The target is an Immunity 22 family protein from bacteria.

Target, whose residues carry no prefix: MAMEVSHIWIGVFASSAFEDYFMEHYGDDEAPINRFAEEQGEVFYDHDWIEISYLDDSEASDIRSFVAEHSYSENYLDAVCERAVALRVDRINVFVIADKNEFDNPRSVTGTNYRLEYLGEFNCFT

Starting antibody Fv, with heavy (H:) and light (L:) chains each numbered sequentially: VH: EVQLVESGGGLMRPGGSLKLSCAASGFTFSNFYMSWVRQTPEKRLEWVAYISWMGSYIYYADTEKGRFTISRDNAKNTLYLQLSSLKIEDTAMYYCVREHFDRKGRYYWGQGTSVTVSS VL: DIKMTQSPSSMYASLGERVTFTCKASQDIKGFLSWFQQRPGKSPKTLIYRTSRLADGVPSRFSGSGSGQDYSLTISSLEYEDMGVYFCLQRFKLPKTFGGGTKLELK

The two are predicted to dock like this:
């Protein structure tokens, strides 16, 4: 059993915003990147270290049910739900978990059609 | 358990058309962008295309030159590849691939469906 | 397109032997390289992504290294189940491209 540290975000995204925000783009002589990585202050995005989930607004569920479906959720579910309550977030449709090493200064961000809340670091037993 | 089951392959003449399907189960299909990869009779692997979660972003390798169309139906948990204007060099095993990594798992490949184009 | 050249094209090795395969890219791919194993009659499966990170369930005898244009995969002590073909894949630029493969056979 190995221990890894993960960053977690939760969010509410309009359906029109999700793919534009998270889809990686390939440029000339630059590593792949997306708006998510850019807004987190990074110069590349490596989808091999990041799990991203989206629910259509019509399929939105409570935070516990949505988060419980994700990798290693038994390690962080209660803590995520507690933090979400503290932030007064009662519905989400985006969940992001990333290896700690992929982001140096993770943060919460808000745009016109989205809100993404950084919840902190969580231990995951792999 | 993640499963990807391809179907729709067969024997075709040059210039023909064929639609491949990939039935997905054991995971939330809409949470992953998907791709097609093919393996030629010479055993070379060639990436063909991928499609984003809801289909707004689609990328093709240059080798299909506008002859192939990737699509998905999230309500049916199914990925598609429409092959048109088939050529002998399109002969290959076509694999459905879940590329997008989750923290539990990795890329998943189906067992493939065979396409043979001969005159 | 980025060309990926694998060496050797085939290799014979004995159980317990240390074996190394190489993969050379036609340009710097910044470590965006994965390794896949294809056992006889099976679909490929991922061994390593991002140069050196083992996929879940892959034995620790496998390791990857490299940077820039030059990458390698090492099996520290060959086991019978390791027979098959090994492919590298770059995903730094589209189209994503595979190497030609290295076939590993028991001597």
């Amino acid at each position: 059993m190995a221990m890894e540290v993960s960053h977690i975000w939760i969010g509410v995204f309009a359906s029109s915003a999700f793919e534009d925000y998270f889809m990686e783009h390939y440029g000339d002589d630059e590593a792949p990147i997306n708006r998510f990585a850019e807004e987190q202050g990074e110069v590349f995005y490596d989808h091999d270290w990041i799990e991203i989930s989206y629910l259509d607004d019509s399929e939105a569920s409570d935070i516990r049910s949505f988060v419980a479906e994700h990798s290693y959720s038994e390690n962080y579910l209660d803590a995520v739900c507690e933090r979400a309550v503290a932030l007064r977030v009662d519905r989400i449709n985006v969940f992001v978990i990333a290896d700690k090493n992929e982001f140096d200064n993770p943060r919460s961000v808000t745009g016109t059609n989205y809100r993404l809340e950084y919840l902190g670091e969580f231990n995951c037993f792999t | 358990e993640v499963q990807l089951v391809e179907s729709g392959g067969g024997l075709m003449r040059p210039g023909g058309s064929l639609k491949l399907s990939c039935a997905a189960s054991g995971f939330t299909f809409s949470n992953f962008y998907m791709s097609w990869v093919r393996q030629t009779p010479e055993k070379r692997l060639e990436w063909v295309a991928y499609i984003s979660w809801m289909g707004s972003y689609i990328y093709y390798a240059d080798t299909e030159k506008g002859r192939f169309t990737i699509s998905r139906d999230n309500a049916k948990n199914t990925l598609y590849l429409q092959l048109s204007s088939l050529k002998i060099e399109d002969t290959a095993m076509y694999y459905c691939v879940r590329e997008h990594f989750d923290r539990k798992g990795r890329y998943y490949w189906g067992q493939g469906t065979s396409v043979t184009v001969s005159s | 397109d980025i060309k990926m050249t694998q060496s050797p094209s085939s290799m014979y090795a004995s159980l317990g032997e240390r074996v190394t395969f190489t993969c050379k890219a036609s340009q710097d791919i910044k470590g965006f390289l994965s390794w896949f194993q294809q056992r006889p009659g099976k679909s490929p499966k991922t061994l390593i992504y991002r140069t050196s990170r083992l996929a879940d369930g892959v034995p620790s005898r496998f390791s990857g290294s490299g940077s820039g244009q030059d990458y390698s995969l090492t099996i520290s002590s060959l086991e019978y189940e390791d027979m098959g073909v090994y492919f590298c894949l770059q995903r730094f630029k589209l189209p994503k491209t595979f190497g030609g493969g290295t076939k590993l056979e028991l001597k």

Every structure and binding outcome here comes from computation, and none has been measured.

How should we categorise H:K104F/L:L94R: predicted to enhance affinity, reduce it or leave it unchanged? It reduces predicted affinity, so the starting design remains the parent sequence. H:F104 keeps the lysine's contact with Y72 and adds T126, while L:R94 still rests against Y26 and hydrogen-bonds to the E24 backbone. However, H:Y33 loses its hydrogen bonds to E24 and H47, which may outweigh these gains.

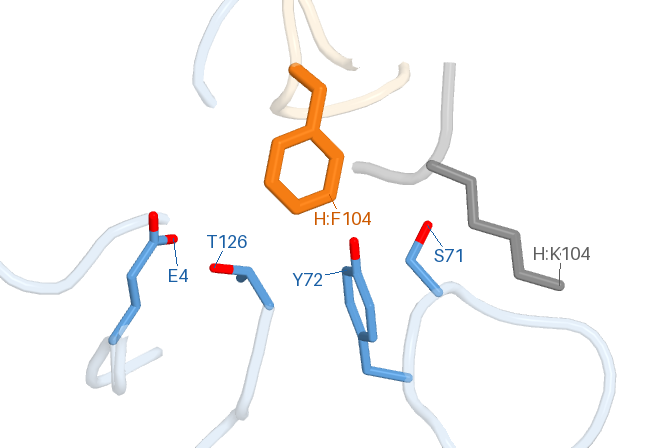
H:K104F near target E4, Y72 and T126, with the old binder laid onto the new pose, the old side chain gray, the new one orange and target residues blue. In every panel, a dashed line is a polar contact in that particular model; the text counts only contacts that most of the models share.

Is modelled binding preserved, improved or reduced following L:R50K/L:K93P? Greatly reduced. In CDR-L2, L:R50 lies against F44 and forms salt bridges with D46 and E102, whereas the shorter lysine holds only D46. In CDR-L3, proline gives up the salt bridge to D29 and the contact with D28. Each substitution removes a charge pairing with this acidic target, so either could be responsible.

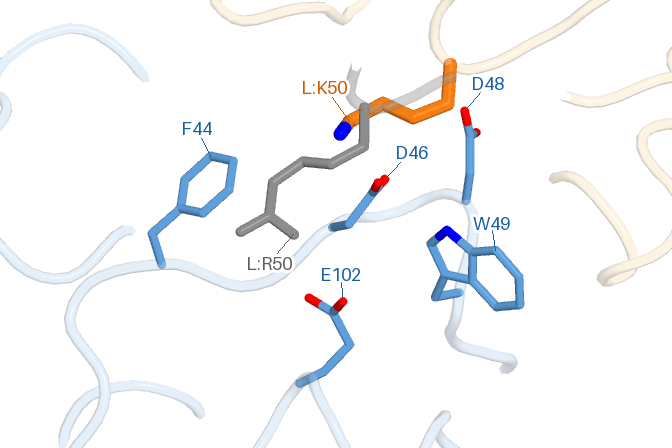
L:R50K beside target F44, D46 and E102.

True or false: H:S52N/H:Y107S would boost predicted affinity? False; it falls steeply, and the complex cannot be modelled reliably. In the parent sequence, H:S52 of CDR-H2 hydrogen-bonds to E19, and H:Y107 of CDR-H3 just grazes H47 and D48. Asparagine may fit less well beside E19, but there are no dependable new contacts to test that idea.

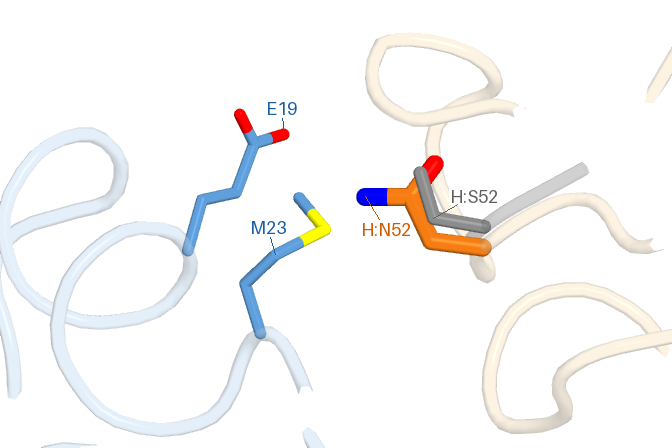
H:S52N with target E19 and M23.

Does H:Y50K/H:D102L come out as affinity-enhancing, affinity-reducing or affinity-neutral? Roughly neutral in the prediction, and the parent sequence stays. H:K50 trades the tyrosine's packing against M23 for a salt bridge with E24 and a hydrogen bond to Y26. In CDR-H3, H:D102 sat against E51, while leucine only brushes D48, E51 and S71. Gains and losses may simply cancel.

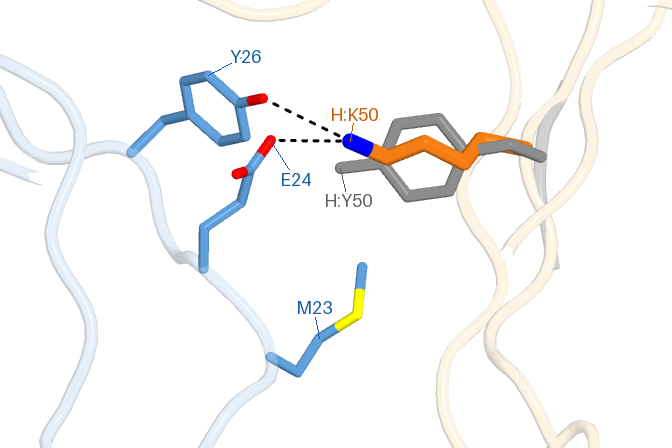
H:Y50K among target M23, E24 and Y26.

What happens to predicted binding after H:S52N/H:F101R: is it preserved, improved or reduced? Reduced, by a wide margin. H:N52 still hydrogen-bonds to E19, and H:R101 in CDR-H3 keeps the phenylalanine's contact with D48 while adding W49, so the local contacts explain little. The cost may lie nearby, where H:Y33 loses its hydrogen bonds and H:Y50 parts from M23.

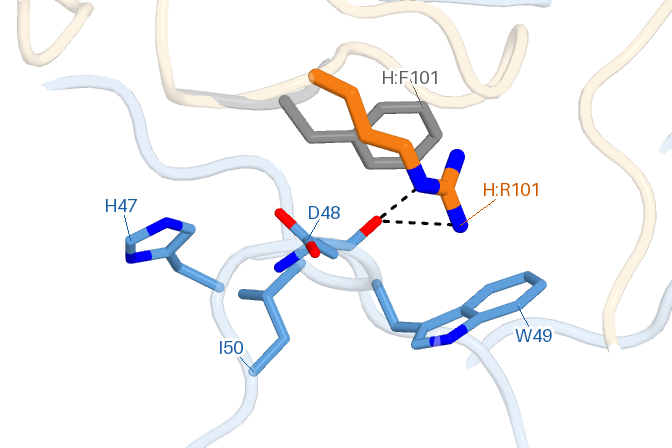
H:F101R next to target H47, D48, W49 and I50.

Is it true that H:Y33W/H:F101V would raise affinity? No, computed affinity drops sharply. Tryptophan in CDR-H1 touches M23 and H47 but lacks the tyrosine's hydroxyl, and the hydrogen bonds to E24 and H47 disappear. H:V101 retains D48 and adds W49. Meanwhile H:W53 gains I52 but loses M23 and its backbone bond to E19, suggesting that the larger ring may displace its neighbours.

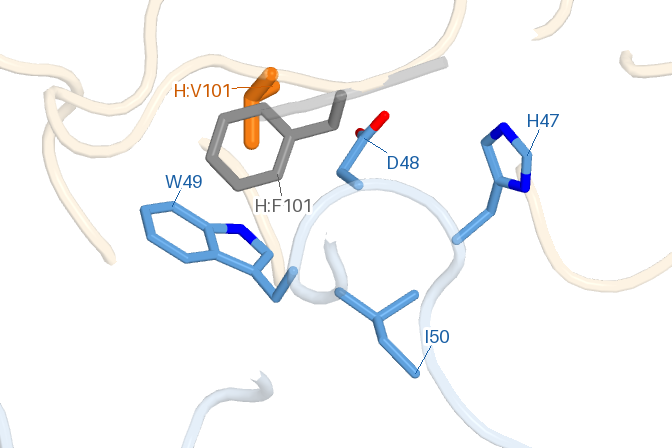
H:F101V with target H47, D48, W49 and I50.

Where does H:Y57N/H:R103I belong: with changes that enhance affinity, reduce it or do neither? It strongly reduces predicted affinity. H:Y57 in CDR-H2 lay across E19, D20 and M23; asparagine keeps only M23 of these and bonds to the E24 backbone. In CDR-H3, isoleucine exchanges the arginine's salt bridge to E4 and hydrogen bond to S6 for packing against Y72 and I97. Nonpolar contact is probably a poor substitute at this acidic site.

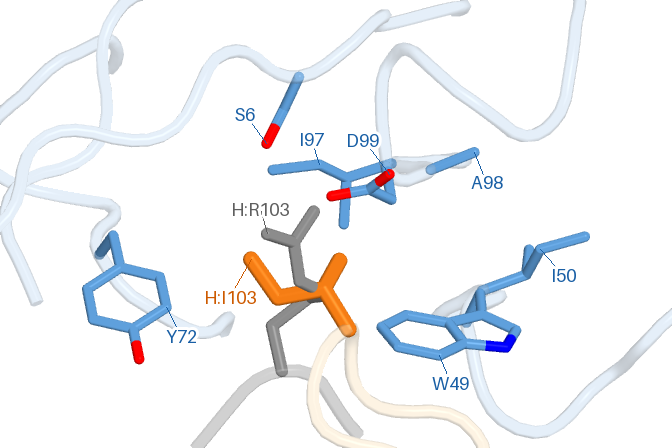
H:R103I among target S6, Y72, I97 and D99.

Does H:M54H/H:F101S preserve, improve or reduce expected binding? It reduces it severely, leaving no trustworthy arrangement of the complex. H:M54 in CDR-H2 had nestled against F18, E19 and Y54, and H:F101 against D48. A rigid, polar histidine may suit that largely aromatic patch less than flexible methionine does, and serine offers little packing surface, but their effects cannot be separated.

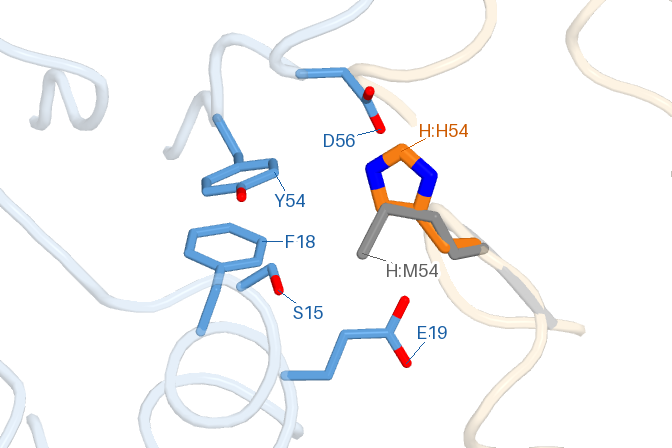
H:M54H beside target F18, E19 and Y54.

True or false: H:S56D/H:F101Y would strengthen binding? False; predicted affinity is far lower, and the binder's placement becomes uncertain. H:S56 in CDR-H2 had hydrogen-bonded to E19 through its side chain and backbone. Aspartate would bring negative charge up against E19 and D20, so repulsion is plausible, although the added hydroxyl at H:101, near D48, could also contribute.

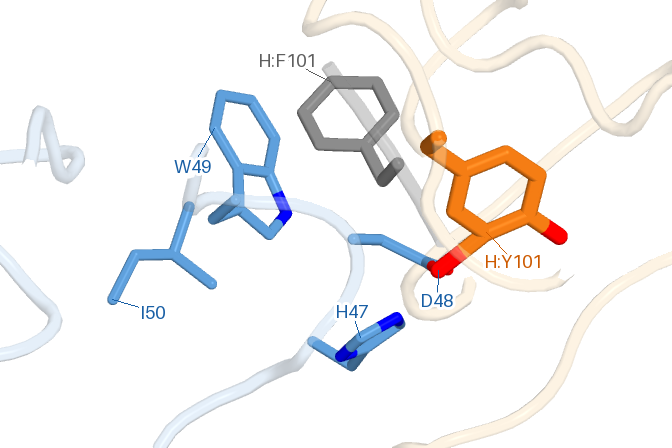
H:F101Y near target H47, D48, W49 and I50.

How would you class H:N31S/H:S52E: enhancing, reducing or neutral? Heavily affinity-reducing in the prediction, with no reliable structure to inspect. H:N31 in CDR-H1 had touched and hydrogen-bonded to S53 on a target strand, which serine may be too short to reach. Glutamate at H:52 replaces a small hydrogen-bond donor to E19 with a larger group likely to repel it.

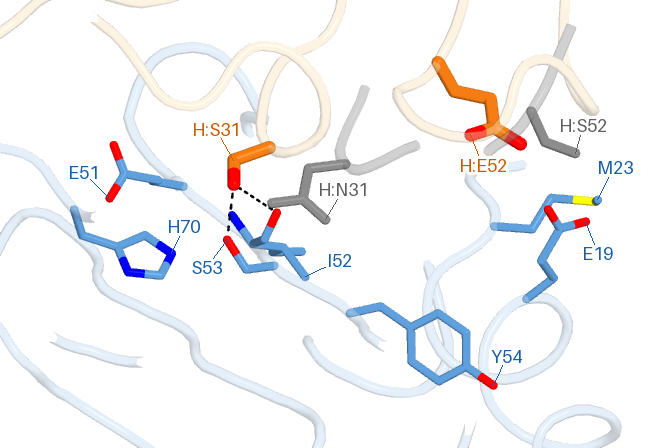
H:N31S/H:S52E with target E19, M23 and S53.

Is binding expected to hold, improve or weaken following H:H100I/L:F32K? It weakens greatly, and no convincing bound structure emerges. H:H100 in CDR-H3 had only skimmed the target around H47, whereas L:F32 in CDR-L1 covered A31, P32, F44 and D46. Losing that ring is the likelier cause, even though lysine's charge might seem to suit D46.

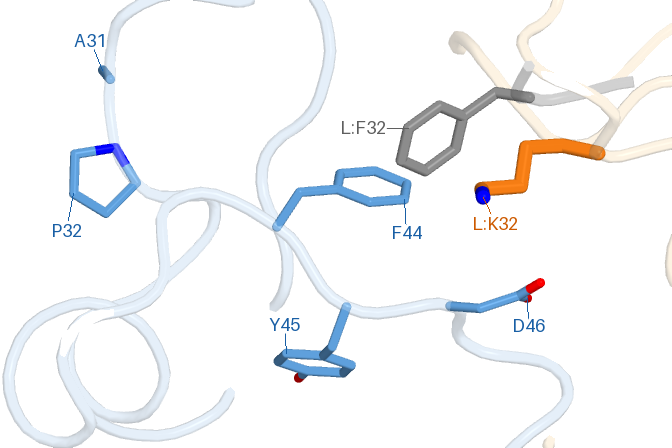
L:F32K among target A31, P32, F44 and D46.

Would L:R53K/L:F92R boost affinity, true or false? False; modelled affinity goes down a long way. L:K53 in CDR-L2 stays against W49 but loses the arginine's salt bridge to D99. L:R92 pairs with D29 and touches F44, yet surrenders the phenylalanine's packing along the loop from D29 to P32. H:Y33 also loses its hydrogen bonds, and the new charge pair apparently cannot repay all this.

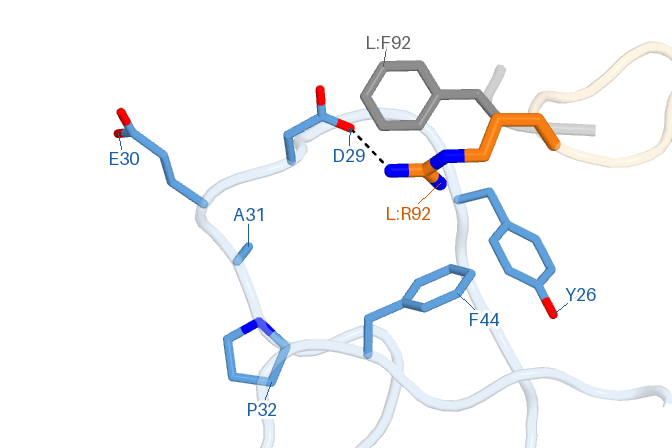
L:F92R beside target D29, E30, A31, P32 and F44.

Which category fits H:S56K/L:Y49V: affinity-enhancing, affinity-reducing or affinity-neutral? It is predicted to be affinity-enhancing, and becomes the parent sequence. H:K56 gives up the serine's side-chain bond to E19 but keeps the backbone one, lies along E19 and forms a salt bridge with D20. In the framework, L:V49 touches D48 and W49 just as tyrosine did. The salt bridge is the most visible explanation, though neither substitution is tested alone.

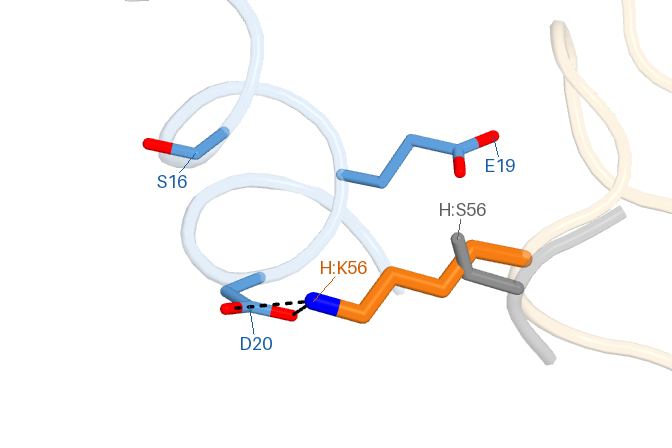
H:S56K with target S16, E19 and D20.

Is computed binding preserved, improved or reduced when this parent sequence takes H:K56Y/L:R50Y? Much reduced, and the complex can no longer be predicted with confidence. Neutral tyrosines cannot replace the salt bridge from H:K56 to D20 or those from L:R50 to D46 and E102. The loss of positive charge at separate acidic patches probably accounts for the result.

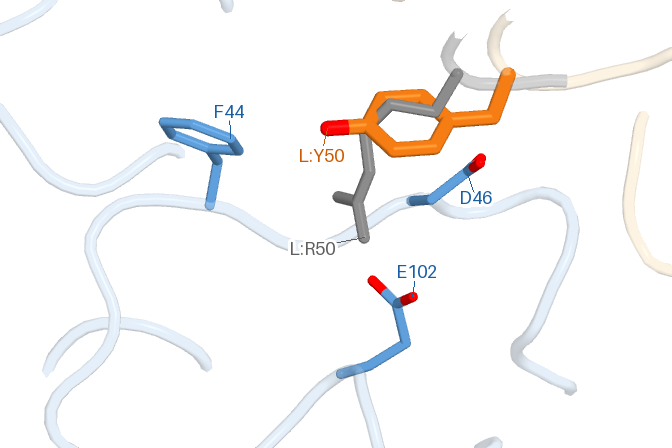
L:R50Y near target F44, D46 and E102.

True or false: H:F101M/L:A55T would increase affinity? True, predicted affinity goes up, and both substitutions are carried forward. H:M101 contacts W49 as well as D48, while neither residue at L:55 in CDR-L2 steadily touches the target. Arginine and valine also reached W49 in rounds that fared badly, so that contact alone is no explanation. Methionine's flexible, uncharged chain may fit better, or the accompanying substitutions may make the difference.

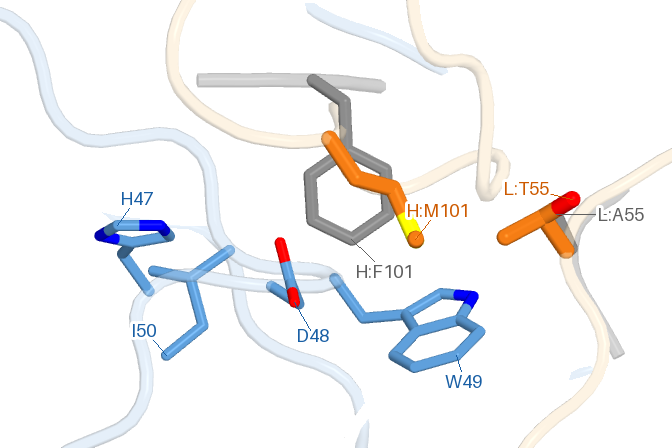
H:F101M/L:A55T with target H47, D48, W49 and I50.

Should we call H:Y59W/H:R103H enhancing, reducing or neutral? It reduces expected affinity, and the parent sequence stands. H:59 in CDR-H2 makes no lasting contact before or after. H:R103 by now forms salt bridges with E4 and D99 and hydrogen-bonds to S6 and the V5 backbone. Histidine keeps the S6 bond and rests against I50, I97 and A98, but loses the salt bridges. A new pairing of H:K104 with E4 seems insufficient to compensate.

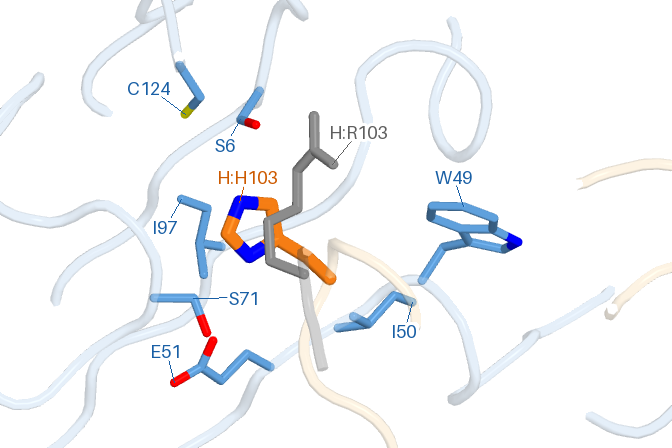
H:R103H among target S6, I50, E51 and I97.

Does H:Y57D/H:H100G leave predicted binding preserved, improved or reduced? Improved, and both substitutions join the parent sequence. H:D57 keeps M23 but loses the tyrosine's contacts with E19 and D20, while H:G100 only grazes H47, against which the histidine had settled. These losses do not explain the gain. Elsewhere, hydrogen bonds appear from H:E99 to H47, H:Y33 to the E24 backbone and the H:G55 backbone to E19, so smaller residues may let their neighbours sit better.

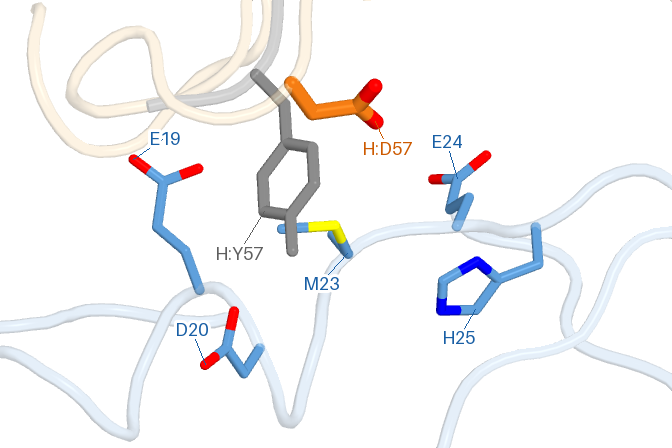
H:Y57D beside target E19, D20, M23 and E24.

The best design overall carries H:S56K/H:Y57D/H:H100G/H:F101M/L:Y49V/L:A55T. Its interface is confidently modelled, and it is predicted to bind far better than the starting design.

Final sequence: VH: EVQLVESGGGLMRPGGSLKLSCAASGFTFSNFYMSWVRQTPEKRLEWVAYISWMGKDIYYADTEKGRFTISRDNAKNTLYLQLSSLKIEDTAMYYCVREGMDRKGRYYWGQGTSVTVSS VL: DIKMTQSPSSMYASLGERVTFTCKASQDIKGFLSWFQQRPGKSPKTLIVRTSRLTDGVPSRFSGSGSGQDYSLTISSLEYEDMGVYFCLQRFKLPKTFGGGTKLELK

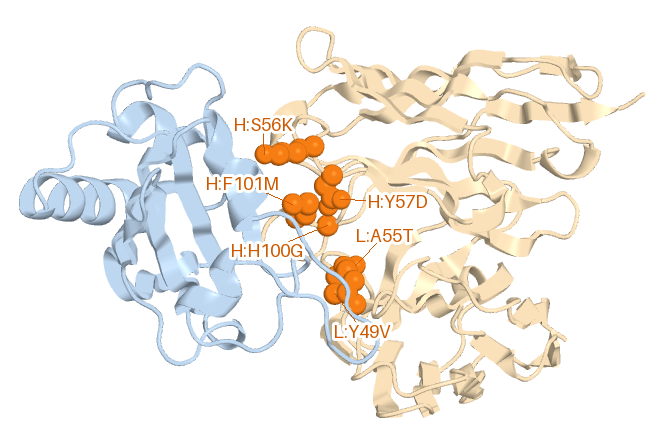
The whole final complex, with the target pale blue, the binder pale orange and side chains that differ from the start as orange spheres.

So what does this target want from a binder? The predictions favor positive side chains placed where they reach its acidic groups: H:R103 at E4 and D99, L:R50 at D46 and E102, L:R53 at D99 and E102, L:R91 at D46 and D48, L:K93 at D29 and H:K56 at D20. Arginine appears preferable where a side chain must span separate acids.

Between these charges, they favor aromatic or flexible nonpolar surfaces: H:W53 and H:M54 on the helix around F18 and E19, L:F32 and L:F92 on the loop around A31, and H:M101, which ends up against H47. A small hydrogen-bond donor at H:52 suits E19, and tyrosine at H:33 suits E24. Smaller residues are accommodated at L:49, H:57 and H:100.

The predictions argue against acids at H:52 and H:56, although aspartate is accepted at H:57. They also argue against replacing the bridging arginines or trading the light chain's contacting phenylalanines for extra charge. Because every round changes two residues, each of these single-position preferences remains an inference.